The starting design was a 121-residue nanobody set against a cupin domain-containing protein from Bacteroidota, mainly on its loops. All structures and outcomes here came from a prediction model, and real binding may differ.

Target: MNALLKTPPEEQGSPLIFNMEPSALAGVPFHTNTANIVRYFSKQFPLHLAVHEVSPVLYPPADYTAPHLHDDCDEINIIISSDELVYKIVLGEEEFTVTNNACIWIPAGLLHSANVLSGAGFFVAVRLEKGRS

Starting nanobody: QVQLVESGGGLVQAGGSLRLSCAASGFTFDDKQSWWYRQAPGKEREWVAAIELGSGRTWYADSVKGRFTISRDNAKNTVYLQMNSLKPEDTAVYYCNVAVKYSSENDISYWGQGTQVTVSA

Co-folded model of the target and the binder:
Amino acid sequence: MNALLKTPPEEQGSPLIFNMEPSALAGVPFHTNTANIVRYFSKQFPLHLAVHEVSPVLYPPADYTAPHLHDDCDEINIIISSDELVYKIVLGEEEFTVTNNACIWIPAGLLHSANVLSGAGFFVAVRLEKGRS
Amino acid sequence: QVQLVESGGGLVQAGGSLRLSCAASGFTFDDKQSWWYRQAPGKEREWVAAIELGSGRTWYADSVKGRFTISRDNAKNTVYLQMNSLKPEDTAVYYCNVAVKYSSENDISYWGQGTQVTVSA
């Protein structure tokens, strides 16, 4: 990881340990806010890794994530809960209802979106960069 | 500095048409994506139409498919929303959004200030 350590060490006492900053979803492209989700992210972490903490959702909010694509990376979505977490997942032209525990592979260029329907838990998005040989 | 300015909103009777414009400055169209969102009073902001500015590929929310058309004119750095067969439930402030990618950082997006569309029965 050639870009590791471009910034001062994080507060945790090691340059290999990163704080993830909480924020609202509306700061993310293709997203608007919803009351039940806090996004955790580190700009210094060497991968694009976002964790959504989902507080209990009783009724589906309006879609806060618009369908979009990334031409330069694959994306993995992970839906995890100790109880129940249900998402509406769009992949290309198709829509799926996905229940935890699930891992979703989104190839580069595939139109996609993820919007919670019910429950509580964690949604994780990881981008895997293309072009590294 | 990136600026997005929406225009073309107004009052129209149901069944009518409006064309919204979003003029962009401070970037060039290439692999970016652009969106129209709307927000009605007391409701959450929702997306309605999107376009990949380089290729011209488009996609729509179900509520507007067949009635709304998003397009772009790269020479004018402008994105359009043609709204036909308008319904009172289309009444909202309409916002333009453009996603701009930086190479080593998070994607960034920009919002316009919005333009009001009011559809009377």
């Amino acid at each position: 990881m050639n870009a590791l350590l471009k910034t001062p060490p994080e507060e945790q006492g090691s340059p290999l340990i990163f704080n993830m900053e909480p924020s609202a979803l509306a700061g993310v492209p293709f997203h608007t806010n919803t009351a039940n989700i806090v996004r955790y992210f580190s700009k210094q972490f060497p991968l694009h890794l976002a964790v959504h903490e989902v507080s209990p959702v009783l009724y589906p909010p309006a879609d806060y994530t618009a369908p979009h694509l990334h031409d330069d990376c694959d994306e993995i979505n992970i839906i995890i809960s100790s109880d129940e977490l249900v998402y509406k997942i769009v992949l290309g032209e198709e829509e799926f209802t996905v229940t935890n525990n699930a891992c979703i592979w989104i190839p580069a260029g595939l139109l996609h979106s993820a919007n919670v329907l019910s429950g509580a838990g964690f949604f994780v998005a990881v981008r895997l960069e293309k072009g590294r040989s | 500095q990136v600026q997005l300015v929406e225009s073309g909103g107004g009052l129209v009777q149901a069944g009518g048409s409006l064309r919204l414009s979003c003029a962009a400055s401070g970037f060039t169209f290439d692999d970016k994506q652009s969106w129209w969102y709307r927000q009605a009073p007391g409701k959450e902001r929702e997306w309605v139409a999107a376009i990949e500015l380089g290729s011209g590929r488009t996609w729509y929310a179900d509520s507007v498919k067949g009635r709304f058309t998003i397009s772009r004119d790269n020479a004018k750095n402008t994105v359009y929303l043609q709204m036909n067969s308008l319904k009172p439930e289309d009444t909202a402030v309409y916002y333009c959004n453009v996603a701009v990618k930086y190479s080593s950082e998070n994607d960034i997006s920009y919002w316009g200030q919005g333009t009001q569309v009011t559809v009377s029965a």

Residues are numbered sequentially along each chain, not by an antibody scheme. The binder's Trp35, Trp47 and Trp59 lay across a patch formed by target Phe30, Ala66, Pro67, His68 and Leu111. Binder Gln33 and Trp59 hydrogen-bonded to the target backbone at Leu69 and Pro67, respectively, while framework Tyr37 and Arg45 rested against target Thr32. In CDR3, Asn106 hydrogen-bonded to target His48 and Ser109 leaned on target Pro29. This design was the first reference, meaning the best so far, on which each trial was built.

## Trial 1: D107F

Against the reference, D107F gave much weaker predicted binding. Asp107 in CDR3 had only grazed target Pro29, yet with phenylalanine there the nanobody could not be placed reliably. So marginal a contact did not explain the loss.

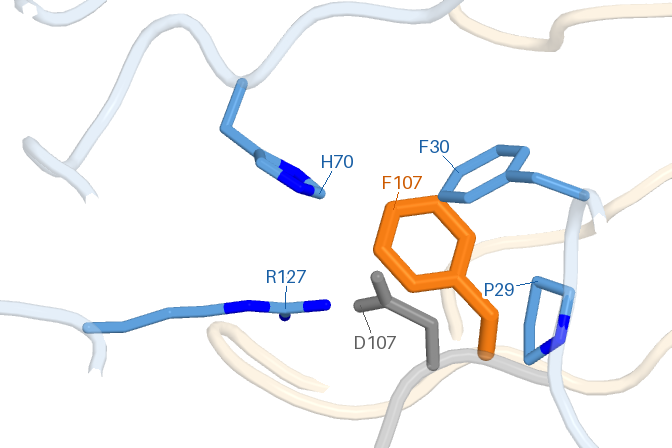
D107F with the old side chain in gray, the new one in orange, and target Pro29, Phe30, His70 and Arg127 in blue. Throughout, dashed lines are the polar contacts of just the one model drawn; a bond that most other predictions lack is treated as absent in the text.

## Trial 2: D107L/S109R

For modelled binding, D107L/S109R was strongly detrimental. Both CDR3 positions had bordered target Pro29, and the variant had no dependable pose. A long, charged arginine may have fitted poorly where serine sat, but the leucine could equally have been responsible.

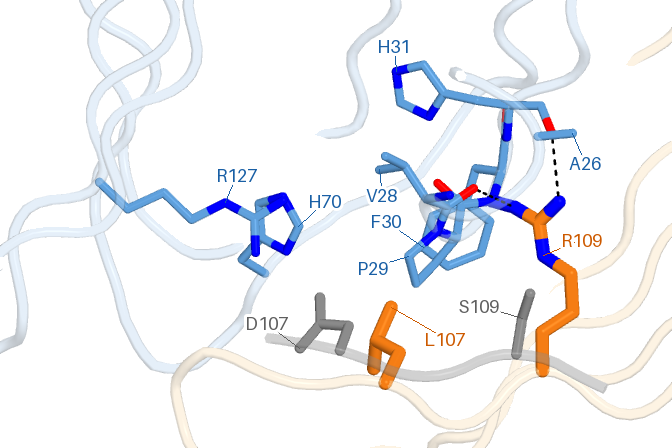
D107L/S109R near target Val28, Pro29, Phe30 and His70.

## Trial 3: Q33R

Adding Q33R was expected to make binding far weaker. Gln33 in CDR1 had hydrogen-bonded to the backbone of target Leu69, whereas arginine left the docking uncertain. Its extra length and charge probably suited that site less well than a neutral amide.

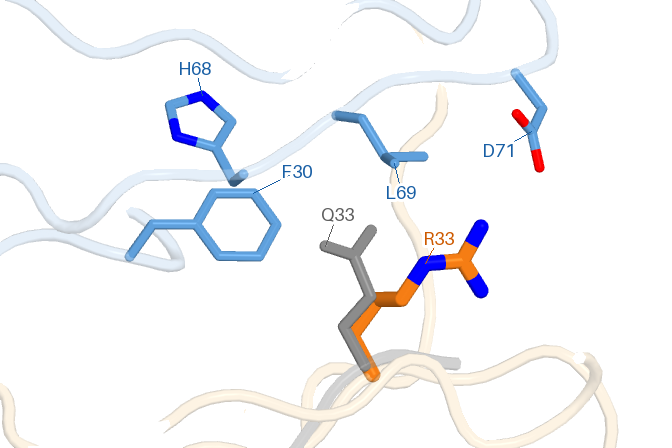
Q33R laid onto the earlier design's pose, with target Phe30, His68, Leu69 and Asp71.

## Trial 4: Q33S

Q33S was predicted to weaken binding severely. Again no trustworthy complex emerged. Serine can hydrogen-bond but was probably too short to reach target Leu69, which together with the arginine result suggested that glutamine's length mattered.

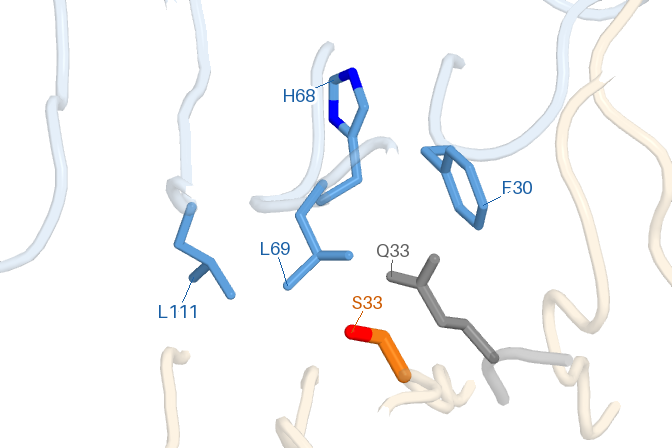
Q33S beside target Phe30, His68, Leu69 and Leu111.

## Trial 5: E105Y/D107Y

Compared with the reference, E105Y/D107Y gave stronger predicted binding, and it became the new reference. In CDR3, Glu105 had lacked a steady partner. Tyr105 lay against target Leu47, Cys73, Arg127 and Leu128, hydrogen-bonding through its own backbone to Arg127 and also bonding to the backbone of Glu129. Binder Tyr107 covered target Pro29, Phe30 and His70 and hydrogen-bonded to that histidine. Framework Arg45 gained a backbone hydrogen bond to target Thr32.

Two largely idle acids had become rings able both to bury surface and to form polar bonds. The hydroxyl may have distinguished Tyr107 from the earlier phenylalanine, but neither tyrosine was added alone.

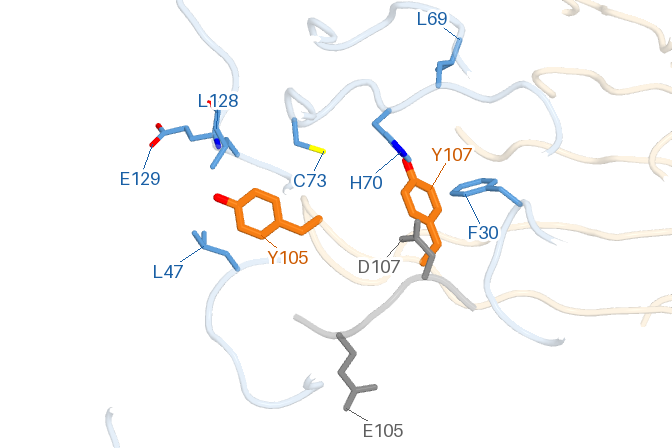
E105Y/D107Y among target Phe30, Leu47, His70, Cys73, Leu128 and Glu129.

## Trial 6: Q33N/W59I

In the model, Q33N/W59I was highly detrimental to binding. No reliable pose remained. Asparagine shortened the amide's reach toward target Leu69, and isoleucine removed the CDR2 indole that had covered target Pro67 and Leu111 and bonded to the Pro67 backbone. Either loss might have sufficed.

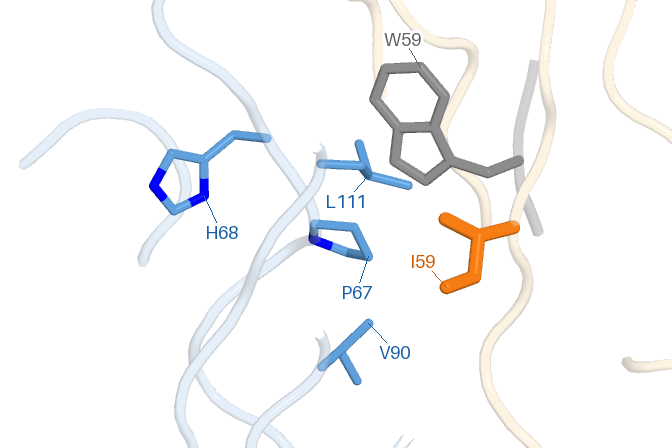
W59I with target Pro67, His68, Val90 and Leu111.

## Trial 7: I108L

With I108L, binding was expected to be weaker. Ile108 in CDR3 had merely brushed target Pro29, yet its isomer left the binder's placement uncertain. The contacts offered no explanation.

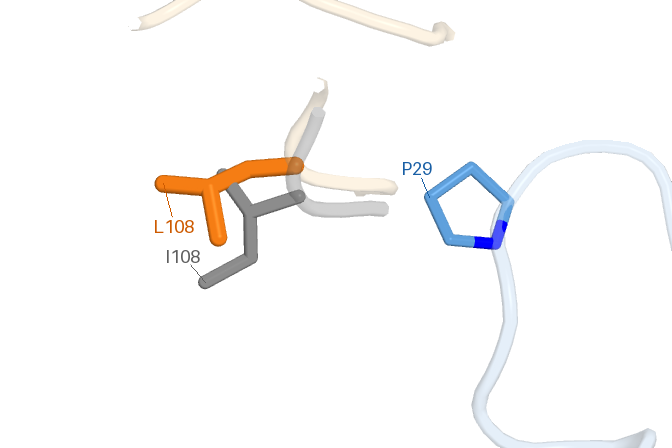
I108L next to target Pro29.

## Trial 8: K101Y

K101Y was predicted to weaken binding greatly. Lys101 in CDR3 had lain against target Asp72 in a salt bridge, and the tyrosine variant found no convincing pose. A neutral ring presumably could not replace that charge pairing.

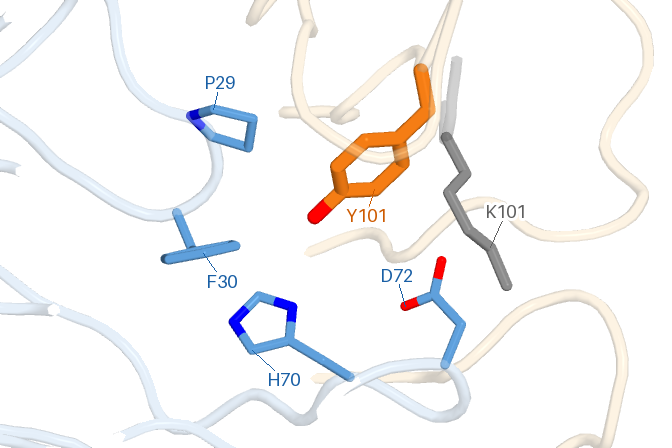
K101Y with target Pro29, Phe30, His70 and Asp72.

## Trial 9: A99G/S104N

Relative to the reference, A99G/S104N had weaker computed binding. In CDR3, Ala99 had rested on target Phe30, whereas glycine only skimmed Pro29. Asn104 lost serine's light touch on target Asp72 and Cys73.

Binder Arg57 and Trp59 gained contact with target Leu69, and Arg57 bonded to the target's Gly109 backbone, but binder Arg45 let go of target Thr32 and Tyr107 left target Phe30. Losing the alanine methyl may have let the binder shift, although the two changes were not separated.

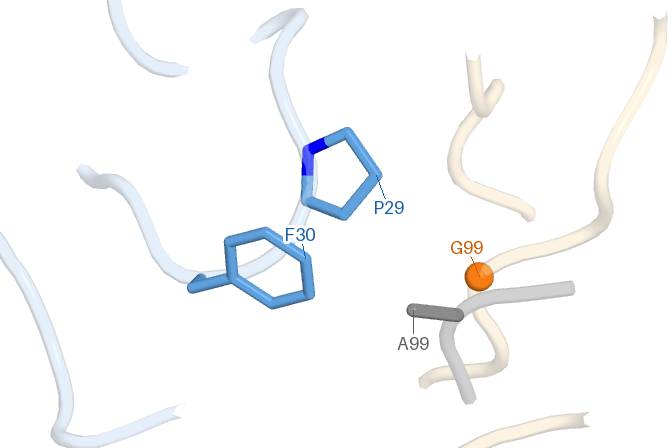
A99G beside target Pro29 and Phe30.

## Trial 10: W59Y

As for predicted binding, W59Y was very detrimental. The complex could no longer be modelled with confidence. Although aromatic, tyrosine probably could not both span target Pro67 and Leu111 and put a donor where the indole had met the Pro67 backbone.

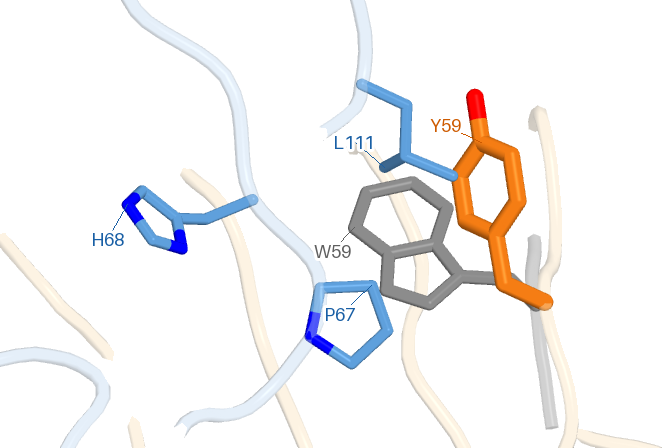
W59Y with target Pro67, His68 and Leu111.

## Trial 11: I108L/S109V

Introducing I108L/S109V was expected to make binding much weaker. Both CDR3 residues had adjoined target Pro29, and the variant had no well-defined pose. The leucine alone had already hurt, so branched valine in place of small, polar serine probably added to the damage.

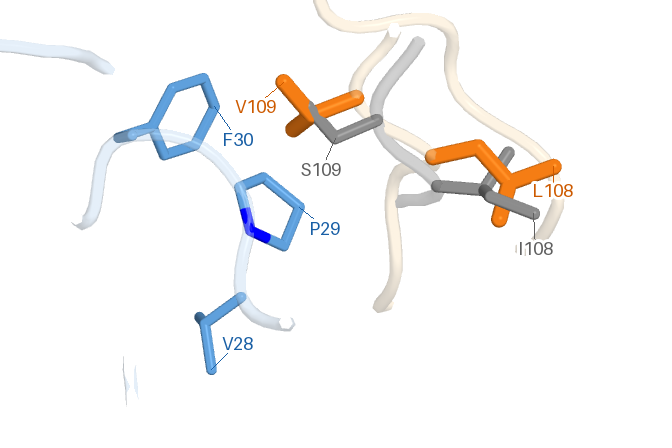
I108L/S109V near target Val28, Pro29 and Phe30.

## Trial 12: N106D/I108L

N106D/I108L was predicted to leave binding about the same, and the reference stayed. Binder Asp106, similar in shape to asparagine, kept the hydrogen bond to target His48. Leu108 still grazed target Pro29, while Tyr105 slipped off target Cys73. The aspartate may have offset the leucine's cost, though the contacts did not show how.

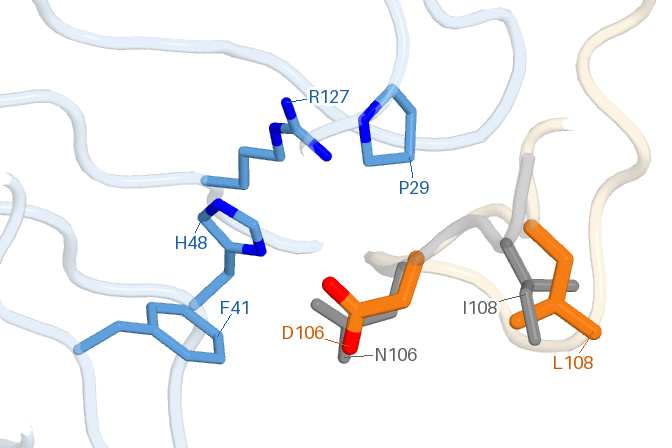
N106D/I108L with target Pro29, Phe41, His48 and Arg127.

## Trial 13: Y107T/S109F

Set against the reference, Y107T/S109F gave far weaker modelled binding. It could not be docked reliably. Threonine was probably too small to replace tyrosine across target Pro29, Phe30 and His70, and phenylalanine at binder position 109 may also have crowded the proline.

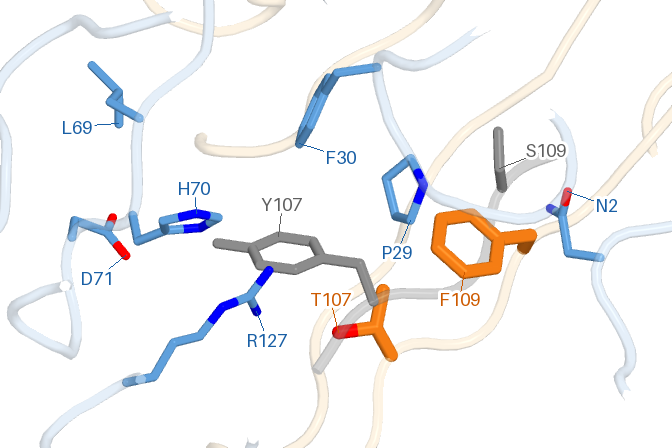
Y107T/S109F among target Pro29, Phe30, Leu69 and His70.

## Trial 14: S104T/S109D

For predicted binding, S104T/S109D was beneficial, and both changes were carried forward. Binder Thr104, with its extra methyl, settled against target Asp72, which serine had scarcely reached. Asp109 kept the contact with target Pro29. Closer packing by threonine was a plausible cause, but neither change was isolated.

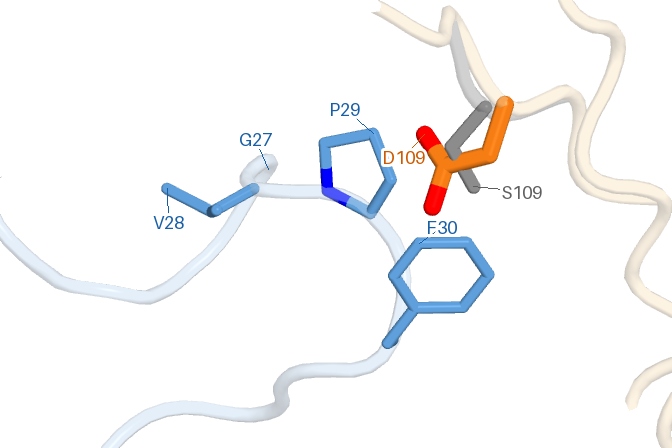
S109D alongside target Gly27, Val28, Pro29 and Phe30.

## Trial 15: W35Y

Adding W35Y was expected to tighten binding, and it entered the reference. In CDR1, Tyr35 stayed against target Phe30 and Ala66, gave up His68 and gained a hydrogen bond to the Pro67 backbone. Binder Gln33 also came to rest on target Phe30. A well-placed hydroxyl was apparently worth more here than the larger ring.

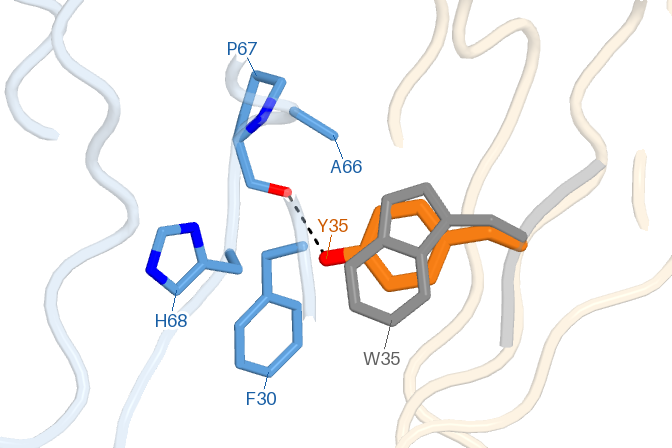
W35Y with target Phe30, Ala66, Pro67 and His68.

## Trial 16: K101E

K101E was computed to weaken binding sharply. The salt bridge to target Asp72 gave way to two neighbouring negative charges, and binder Glu52 lost its contact with target Leu69. Together with K101Y, this pointed to a need for positive charge at this position.

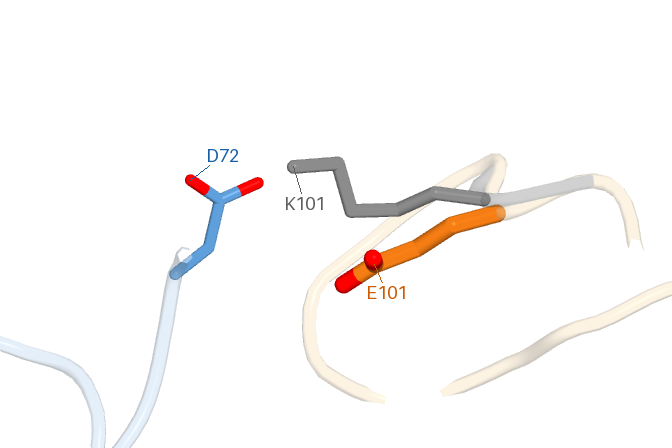
K101E beside target Asp72.

## Trial 17: Y105D/D109E

Versus the reference, Y105D/D109E gave much weaker predicted binding. Binder Asp105 formed a salt bridge with target Arg127 and a hydrogen bond to His48, but lost tyrosine's contacts with Leu47, Cys73 and Leu128 and its backbone bond to Arg127. Binder Asn106 lost its own bond to target His48, and binder Asp62 came near the like-charged target Glu95. Glu109 stayed on target Pro29, so the missing ring was the likelier cause, though not tested alone.

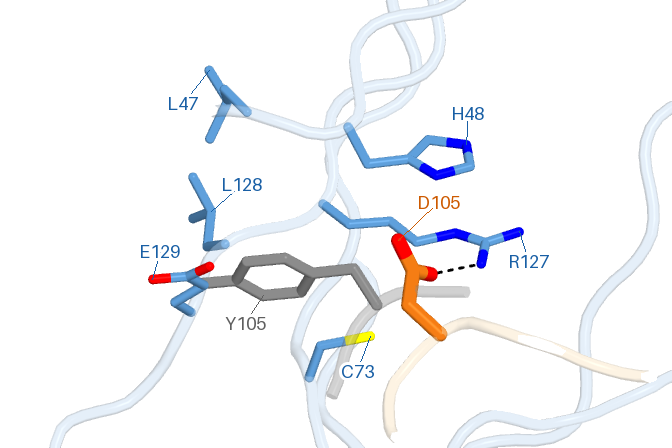
Y105D among target Leu47, His48, Cys73, Arg127 and Leu128.

## Trial 18: E52R/A99Y

In the prediction, E52R/A99Y was detrimental to binding. Locally both changes looked attractive: Arg52 in CDR2 turned a like-charge approach to target Asp71 into a salt bridge, and binder Tyr99 lay on target Pro29 and Phe30, bonding to the latter's backbone. However, binder Asp31 now sat near target Asp71, Arg45 lost its packing against target Thr32, and Asp109 left target Pro29. The larger side chains may have displaced their neighbours, but neither could be blamed alone.

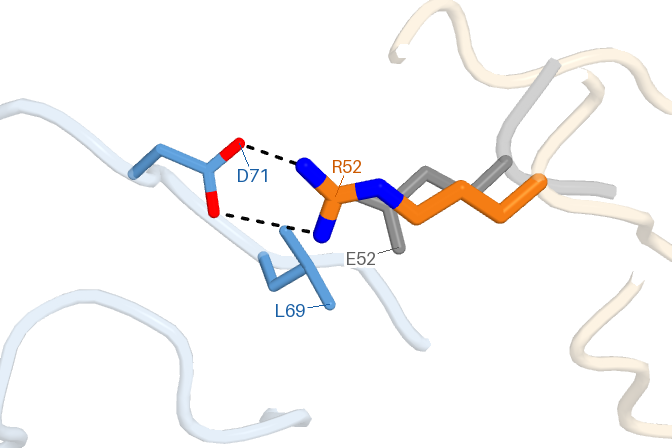
E52R with target Leu69 and Asp71.

## The resulting design

The best design came from trial 15 and carried W35Y/S104T/E105Y/D107Y/S109D. It had a confidently modelled interface and was predicted to bind far better than the start.

Final nanobody: QVQLVESGGGLVQAGGSLRLSCAASGFTFDDKQSYWYRQAPGKEREWVAAIELGSGRTWYADSVKGRFTISRDNAKNTVYLQMNSLKPEDTAVYYCNVAVKYSTYNYIDYWGQGTQVTVSA

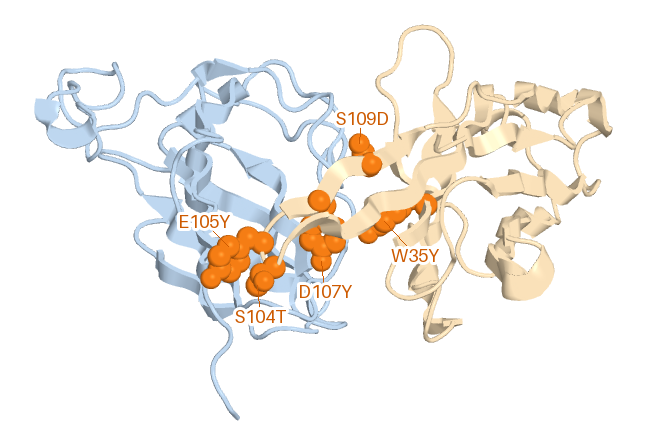
The whole final complex, with the target in pale blue, the binder in pale orange and the side chains that differ from the start as orange spheres.

The predictions favored side chains that combined packing with a hydrogen bond. Along the target's Ala66 to Leu69 stretch, that meant binder Gln33, Tyr35 and Trp59, each bonded to the target backbone. In CDR3 it meant tyrosines at 105, over target Leu47 and Leu128, and at 107, over target Pro29, Phe30 and His70. They also favored a positive Lys101 opposite target Asp72 and, on evidence from paired changes, a small Ala99 and Thr104 with Asp109. Either asparagine or aspartate at binder position 106 could bond to target His48.

The predictions argued against resizing binder Gln33, replacing Trp59, neutralizing or reversing Lys101, or putting a purely hydrophobic residue at 107. Bulky or hydrophobic residues at 109 appeared only in unfavorable pairs. New salt bridges were not favored when they came at the expense of existing packing.